The target is the FlgN protein from Lachnospiraceae.

Target sequence: MENREEFLTEVLRRVQRNYVHMVEIERLTKDMGASLSRNDRESVELLLKMRGEEMDQAGEVRQEIRTILEAVDEEERKKFRSWLNGENTYEPDSFEARKITELSKQTQQVLNRTISLDKVLNSKVAGKESYYQATS

Starting nanobody: QVQLVESGGGLVQPGGSLRLSCAASGFRLRGYRMIWVRQAPGKGPEWIANISGSGRIYRDDSTKGRFTISRDNAKNTLYLQMTSLKPEDTALYYCARLPLPGYTIDYRGPGTQVTVSS

Predicted starting complex, target first:
């Protein structure tokens, strides 16, 4: 495949950007939990909006990665997907591939923590359902 | 408890229109990606359209122009406007929540049946 190093670099840049968005999503989710504990409805609504915007930007970055992968031949695409999933199916064979794999693993850890926080957040929201209905 | 409840389905003739509603409780639709999915008998689930927390809309190309997703944050309700309905649109339609980028559906409703028949 021609320009393989270039494809890896472009994917790595986007994996890095995605990671930064996911860390911000985690921070915003933690802040929502704290705001709910303080009964601060206005902050929760603002943080939901901010988190939604971060989720949109992460989605755009993830789409850019998918677009890059469509230009990569099928054989190499399987390797790129393995590294993007943080899997050991294909051994990373370059610095970029190792960084993609490492960052993808770190991103998955951030997402796993954030899912746990979001479940707790939703439990708190459900217990305050009348509170939200009163402010709509 | 997070709950999604769909309504507005029914029997309609080919070429007709329906507006489906999905009432959400236990969370605010703002801030979550919401998706309409359909499942015809004997087939796997098929995504139709989704709307991001900030209001960006994404549609499957085959339904572009016929099906429009929208939401009303004040009523905490998601909508699917369907027009020019065809027999192949016959399916159970449900709404679902996508909690975070890269994750799949965490909550869905029971669905509302849409039947397109002459």
């Amino acid at each position: 495949m021609e320009n393989r190093e270039e494809f890896l670099t472009e994917v790595l840049r986007r994996v890095q950007r995605n990671y930064v968005h996911m860390v911000e999503i985690e921070r915003l989710t933690k802040d929502m939990g704290a705001s709910l504990s303080r009964n601060d409805r206005e902050s929760v609504e603002l943080l939901l909006k901010m988190r939604g915007e971060e989720m949109d930007q992460a989605g755009e970055v993830r789409q850019e990665i998918r677009t890059i992968l469509e230009a990569v031949d099928e054989e190499e695409r399987k390797k790129f997907r393995s590294w993007l999933n943080g899997e050991n199916t294909y051994e990373p064979d370059s610095f970029e591939a190792r960084k993609i794999t490492e960052l993808s693993k770190q991103t998955q850890q951030v997402l796993n923590r954030t899912i746990s926080l979001d479940k707790v957040l939703n439990s708190k929201v459900a217990g305050k359902e009348s509170y939200y209905q009163a402010t709509s | 408890q997070v709950q999604l409840v769909e309504s507005g389905g029914g029997l309609v003739q080919p070429g007709g229109s329906l507006r489906l509603s999905c009432a959400a409780s236990g969370f605010r639709l703002r801030g979550y990606r919401m998706i309409w999915v359909r499942q015809a008998p004997g087939k796997g689930p098929e995504w139709i359209a989704n709307i991001s927390g900030s209001g960006r809309i994404y549609r499957d190309d085959s339904t572009k122009g016929r099906f429009t997703i929208s939401r009303d944050n004040a009523k905490n309700t998601l909508y699917l406007q369907m027009t020019s309905l065809k027999p192949e649109d016959t399916a159970l339609y449900y709404c679902a929540r996508l909690p975070l980028p890269g994750y799949t559906i965490d909550y869905r409703g029971p669905g509302t049946q849409v039947t397109v028949s002459s």

Every structure and outcome here is a computed prediction, with no affinity measurement behind it.

## Design 1

We begin with binder Arg56 to Glu, Gly102 to Asn and Tyr103 to Gln. The predicted effect on affinity is detrimental. Originally, Arg56 forms a salt bridge with target Glu60, and Tyr103 rests on target Leu111 and Ile115 while hydrogen-bonding to Asn112. Charge repulsion and lost packing are plausible causes, but the variant cannot be placed reliably. The start remains our working design.

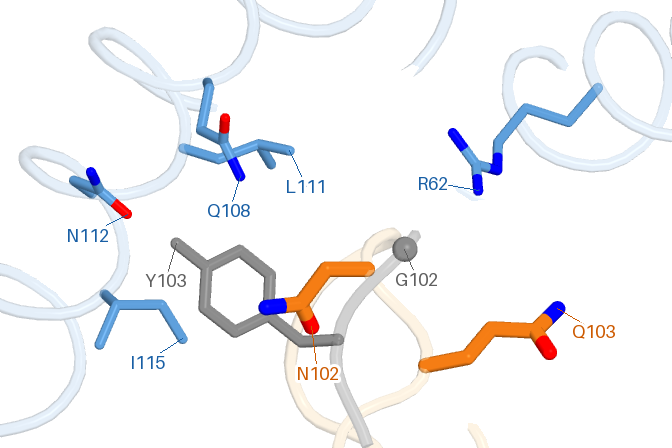
Tyr103 to Gln and Gly102 to Asn on the earlier pose, with old side chains gray, new ones orange, and target residues, including Arg62, Leu111 and Ile115, blue. Only one of the repeated predictions is pictured each time, with dashes for its possible hydrogen bonds; only those that persist from model to model count as bonds in the text.

## Design 2

For binder Arg30 to Tyr, Tyr32 to Phe and Tyr103 to Asp, the model predicts impaired binding. Tyr32 hydrogen-bonds to target Arg51 and Asp118, and Phe lacks its hydroxyl. Asp103 would also bring charge to a hydrophobic patch. Without a dependable pose, both explanations are guesses.

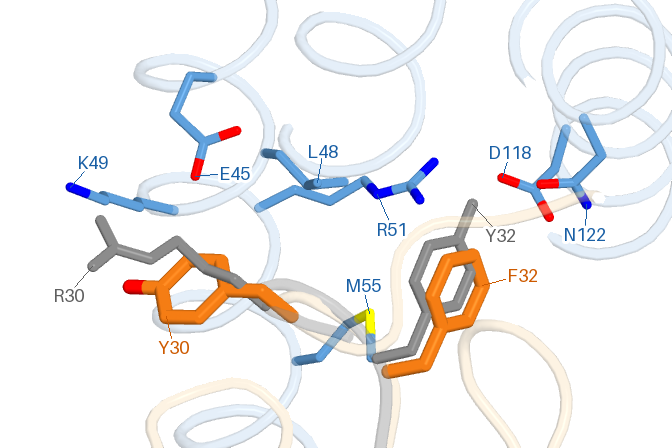
Tyr32 to Phe and Arg30 to Tyr, with target Lys49, Arg51 and Asp118.

## Design 3

The variant with binder Gly31 to Leu is predicted to be a severely compromised binder. The glycine grazes target Leu48, Arg51, Gly52 and Met55, and this mutation alone leaves no convincing pose. Presumably the loop lies too close to the helix for leucine.

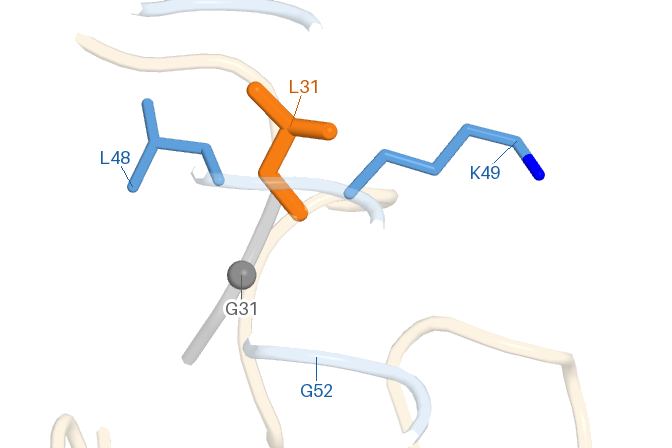
Gly31 to Leu, with target Leu48, Lys49 and Gly52.

## Design 4

Next come binder Tyr32 to Gln and Pro101 to Val. The expected effect on affinity is strongly detrimental. Pro101, in CDR3, nestles against target Met22, Ile25, Met55 and Ala58, so a hydrophobic contact changes along with the hydrogen-bonding tyrosine. The new pose is uncertain, and we cannot divide the blame.

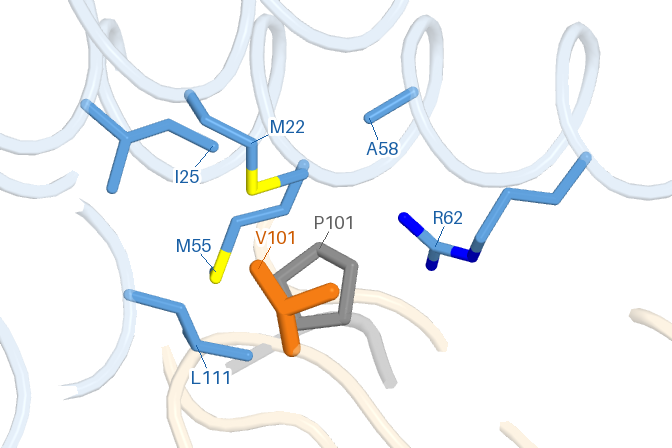
Pro101 to Val, with target Met22, Ile25, Met55 and Ala58.

## Design 5

With binder Gly31 to His, Leu100 to Met and Pro101 to Leu, modelled binding is greatly impaired. Leu100 ordinarily sits against target Met55, Leu111, Thr114 and Ile115. Both CDR3 replacements stay hydrophobic, yet no trustworthy complex emerges. Their shapes may fit poorly, or crowding at binder position 31 may suffice.

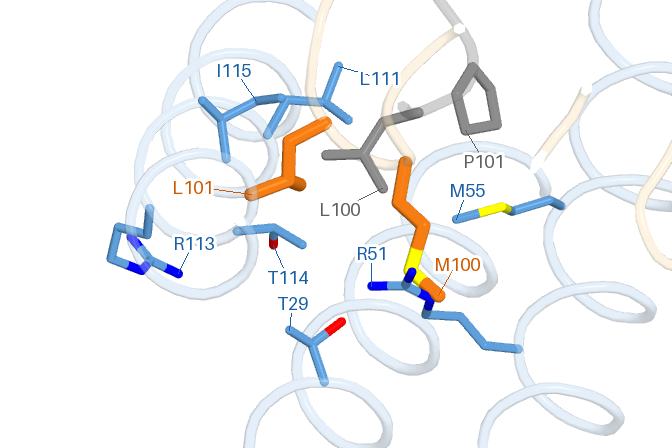
Leu100 to Met and Pro101 to Leu on the earlier pose, with target Met55, Leu111 and Ile115.

## Design 6

The variant with binder Arg30 to Gly, Arg56 to Lys and Thr104 to Ala is computed to be a much improved binder. Gly30 gives up contact with target Lys49, Lys56 keeps the salt bridge to target Glu60, and position 104 has no lasting contact either way. Binder Tyr32 gains a hydrogen bond to target Asn122. These contacts hardly explain so large a gain. All three mutations enter the working design.

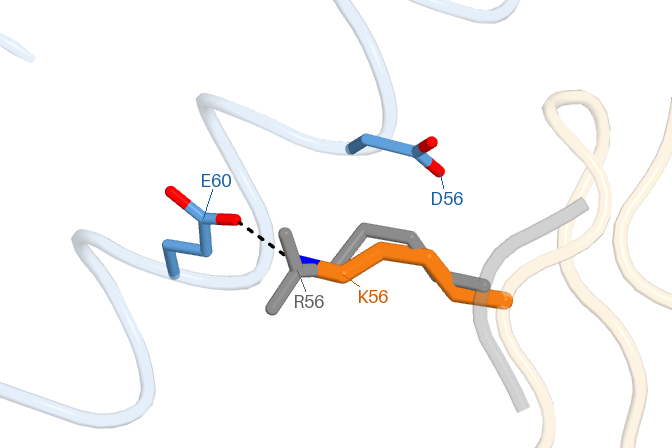
Arg56 to Lys, with target Asp56 and Glu60.

## Design 7

Now take binder Pro101 to Tyr. The predicted effect on affinity is detrimental. The ring keeps target Met22 but trades Ile25, Met55 and Ala58 for Arg62 and Leu111. Despite gains elsewhere, binder Arg97 loses its salt bridge to target Asp118, and binder Pro99 and Leu100 lose some packing. Compact proline probably helps seat the whole loop.

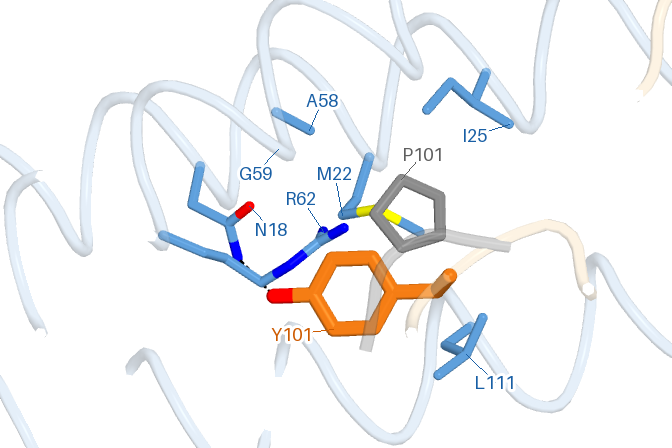
Pro101 to Tyr, with target Met22, Arg62 and Leu111.

## Design 8

For binder Tyr32 to Glu and Ser52 to Arg, the model predicts severely impaired binding. Glutamate would put a negative charge near target Asp118, while arginine may be too long where serine hydrogen-bonds to target Asp56. There is no reliable structure to check either idea against.

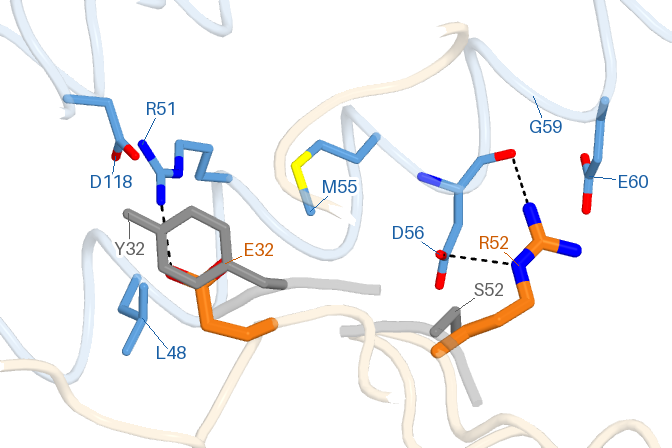
Tyr32 to Glu and Ser52 to Arg, with target Arg51, Asp56 and Asp118.

## Design 9

The variant with binder Gly26 to Lys and Tyr103 to Phe is modelled as a badly compromised binder. Position 26 exchanges a backbone hydrogen bond to target Glu129 for contact with Ala126. Phe103 keeps target Ile115 and adds Leu111. The lost bond or the missing tyrosine hydroxyl could matter, but neither is tested alone.

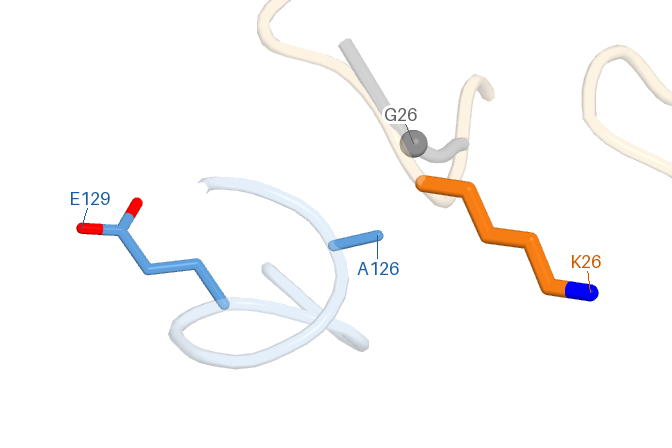
Gly26 to Lys, with target Ala126 and Glu129.

## Design 10

Here we have binder Gly30 to Ser, Gly31 to Asn and Tyr103 to Asn. Essentially no effect on affinity is expected. The pose shifts, with Asn31 hydrogen-bonding to target Glu45 and touching Leu48. Meanwhile, Asn103 leaves target Ile115, and binder Tyr32 loses its bond to target Arg51. Gains and losses seem to cancel, and the working design stays unchanged.

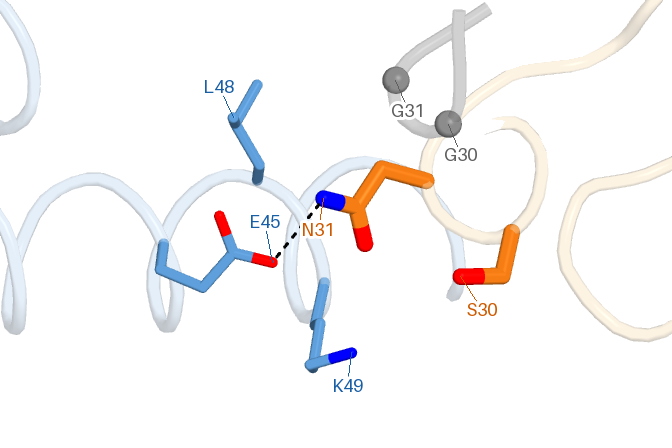
Gly31 to Asn and Gly30 to Ser, with target Glu45, Leu48 and Lys49.

## Design 11

For binder Arg28 to Leu, the model predicts improved binding. In the working design, arginine leans on target Leu48 and Tyr132. Leucine keeps both and adds Val125, Glu129 and Gln133, while binder Asn76 gains a hydrogen bond to target Gln133. Leucine's shape and nonpolar surface appear to suit this patch, and we carry it forward.

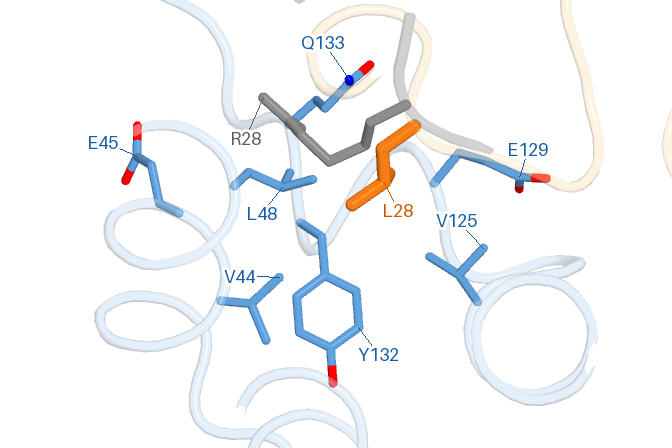
Arg28 to Leu, with target Leu48, Val125 and Tyr132.

## Design 12

The variant with binder Leu28 to Ile, Arg33 to His and Gly53 to Glu is predicted to be a far weaker binder. Isoleucine retains only target Leu48 and Val125. His33 loses the salt bridge to target Asp56, and Glu53 puts a negative charge beside that same aspartate. Poorer packing and repulsion probably both contribute.

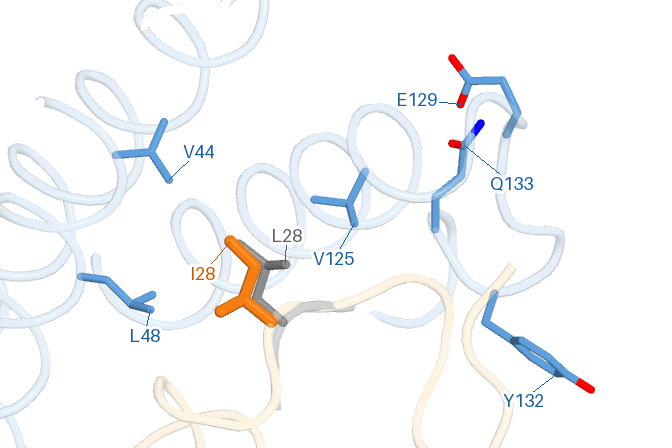
Leu28 to Ile, with target Leu48, Val125 and Tyr132.

## Design 13

Consider binder Phe27 to Leu, Leu28 to His and Pro101 to Arg. The computed effect on affinity is strongly detrimental. Leu28 and Pro101 both occupy largely nonpolar patches, where polar or charged replacements would likely be costly to bury. The variant's placement is too uncertain to show new contacts.

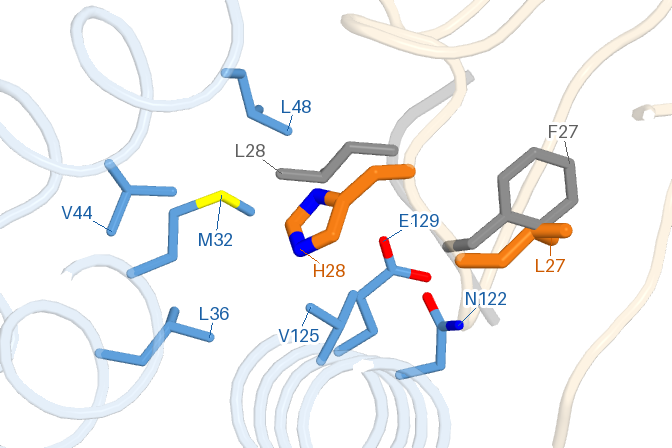
Leu28 to His and Phe27 to Leu, with target Leu48, Asn122 and Val125.

## Design 14

With binder Leu29 to Phe and Gly30 to Arg, modelled binding improves. Where glycine only brushes target Gln133, Arg30 forms a salt bridge with Glu45, lies against Leu48 and Ala134, and hydrogen-bonds to the backbone of Tyr132. Recall that the starting Arg30 only rests on target Lys49, so context seems to matter. Phe29 makes no persistent contact but might shape the loop. Both join the working design.

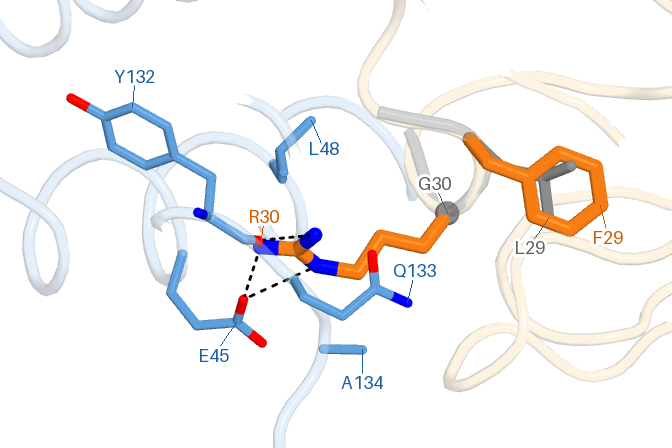
Gly30 to Arg and Leu29 to Phe, with target Glu45, Leu48 and Tyr132.

## Design 15

The variant with binder Phe27 to Leu and Tyr103 to Phe is expected to be a heavily compromised binder. Position 103 still covers target Leu111 and Ile115, and position 27 makes only glancing contact either way. However, binder Arg30 and Asn76 lose their hydrogen bonds to target Tyr132 and Gln133. Phe27 may support CDR1, although Phe103 also appears in Design 9 and remains a suspect.

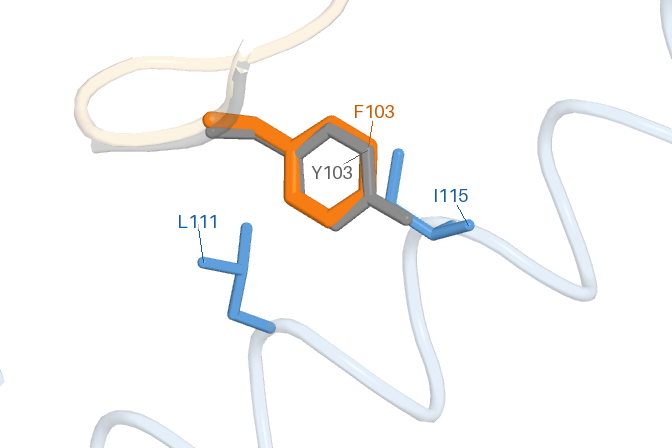
Tyr103 to Phe, with target Leu111 and Ile115.

## Design 16

We turn to binder Arg30 to Leu, Gly31 to Asp and Arg97 to Ala. The predicted effect on affinity is highly detrimental. Removing the arginines removes salt bridges to target Glu45 and Asp118, while aspartate adds charge close to a target helix. Any of these could explain why no credible pose remains.

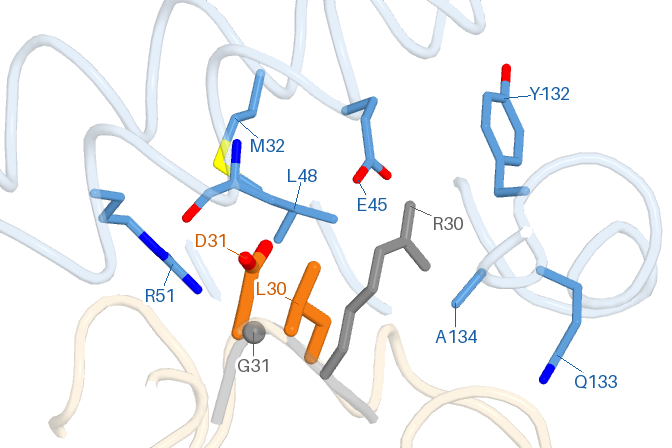
Arg30 to Leu and Gly31 to Asp on the earlier pose, with target Glu45, Leu48 and Arg51.

## What the predictions favor

Design 14 ranks best, with predicted binding far better than the start. Its net mutations are Arg28 to Leu, Leu29 to Phe, Arg56 to Lys and Thr104 to Ala.

Its sequence: QVQLVESGGGLVQPGGSLRLSCAASGFLFRGYRMIWVRQAPGKGPEWIANISGSGKIYRDDSTKGRFTISRDNAKNTLYLQMTSLKPEDTALYYCARLPLPGYAIDYRGPGTQVTVSS

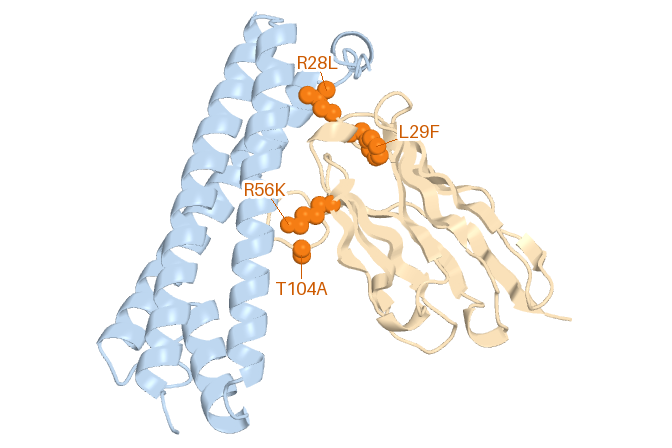
The whole final complex, with the target pale blue, the binder pale orange and side chains that differ from the start as orange spheres.

The predictions favor well-fitted hydrophobic side chains: binder Leu28 against target Leu48, Val125 and Tyr132; binder Pro101 against target Met22, Ile25 and Met55; and binder Leu100 and Tyr103 against target Leu111 and Ile115.

Around these, they favor arginines at binder positions 30, 33 and 97, paired with target Glu45, Asp56 and Asp118 respectively. Binder Tyr32 supplies hydrogen bonds to target Arg51, Asp118 and Asn122, as the binder's small Ser52 and Ser54 do to target Asp56.

The clearest things to avoid are bulky replacements for binder Gly31 and Pro101, although Asn31 is tolerated in one shifted pose. Designs with several mutations also caution, less directly, against placing acids beside target carboxylates and against assuming that a conservative swap, such as Tyr to Phe, is harmless.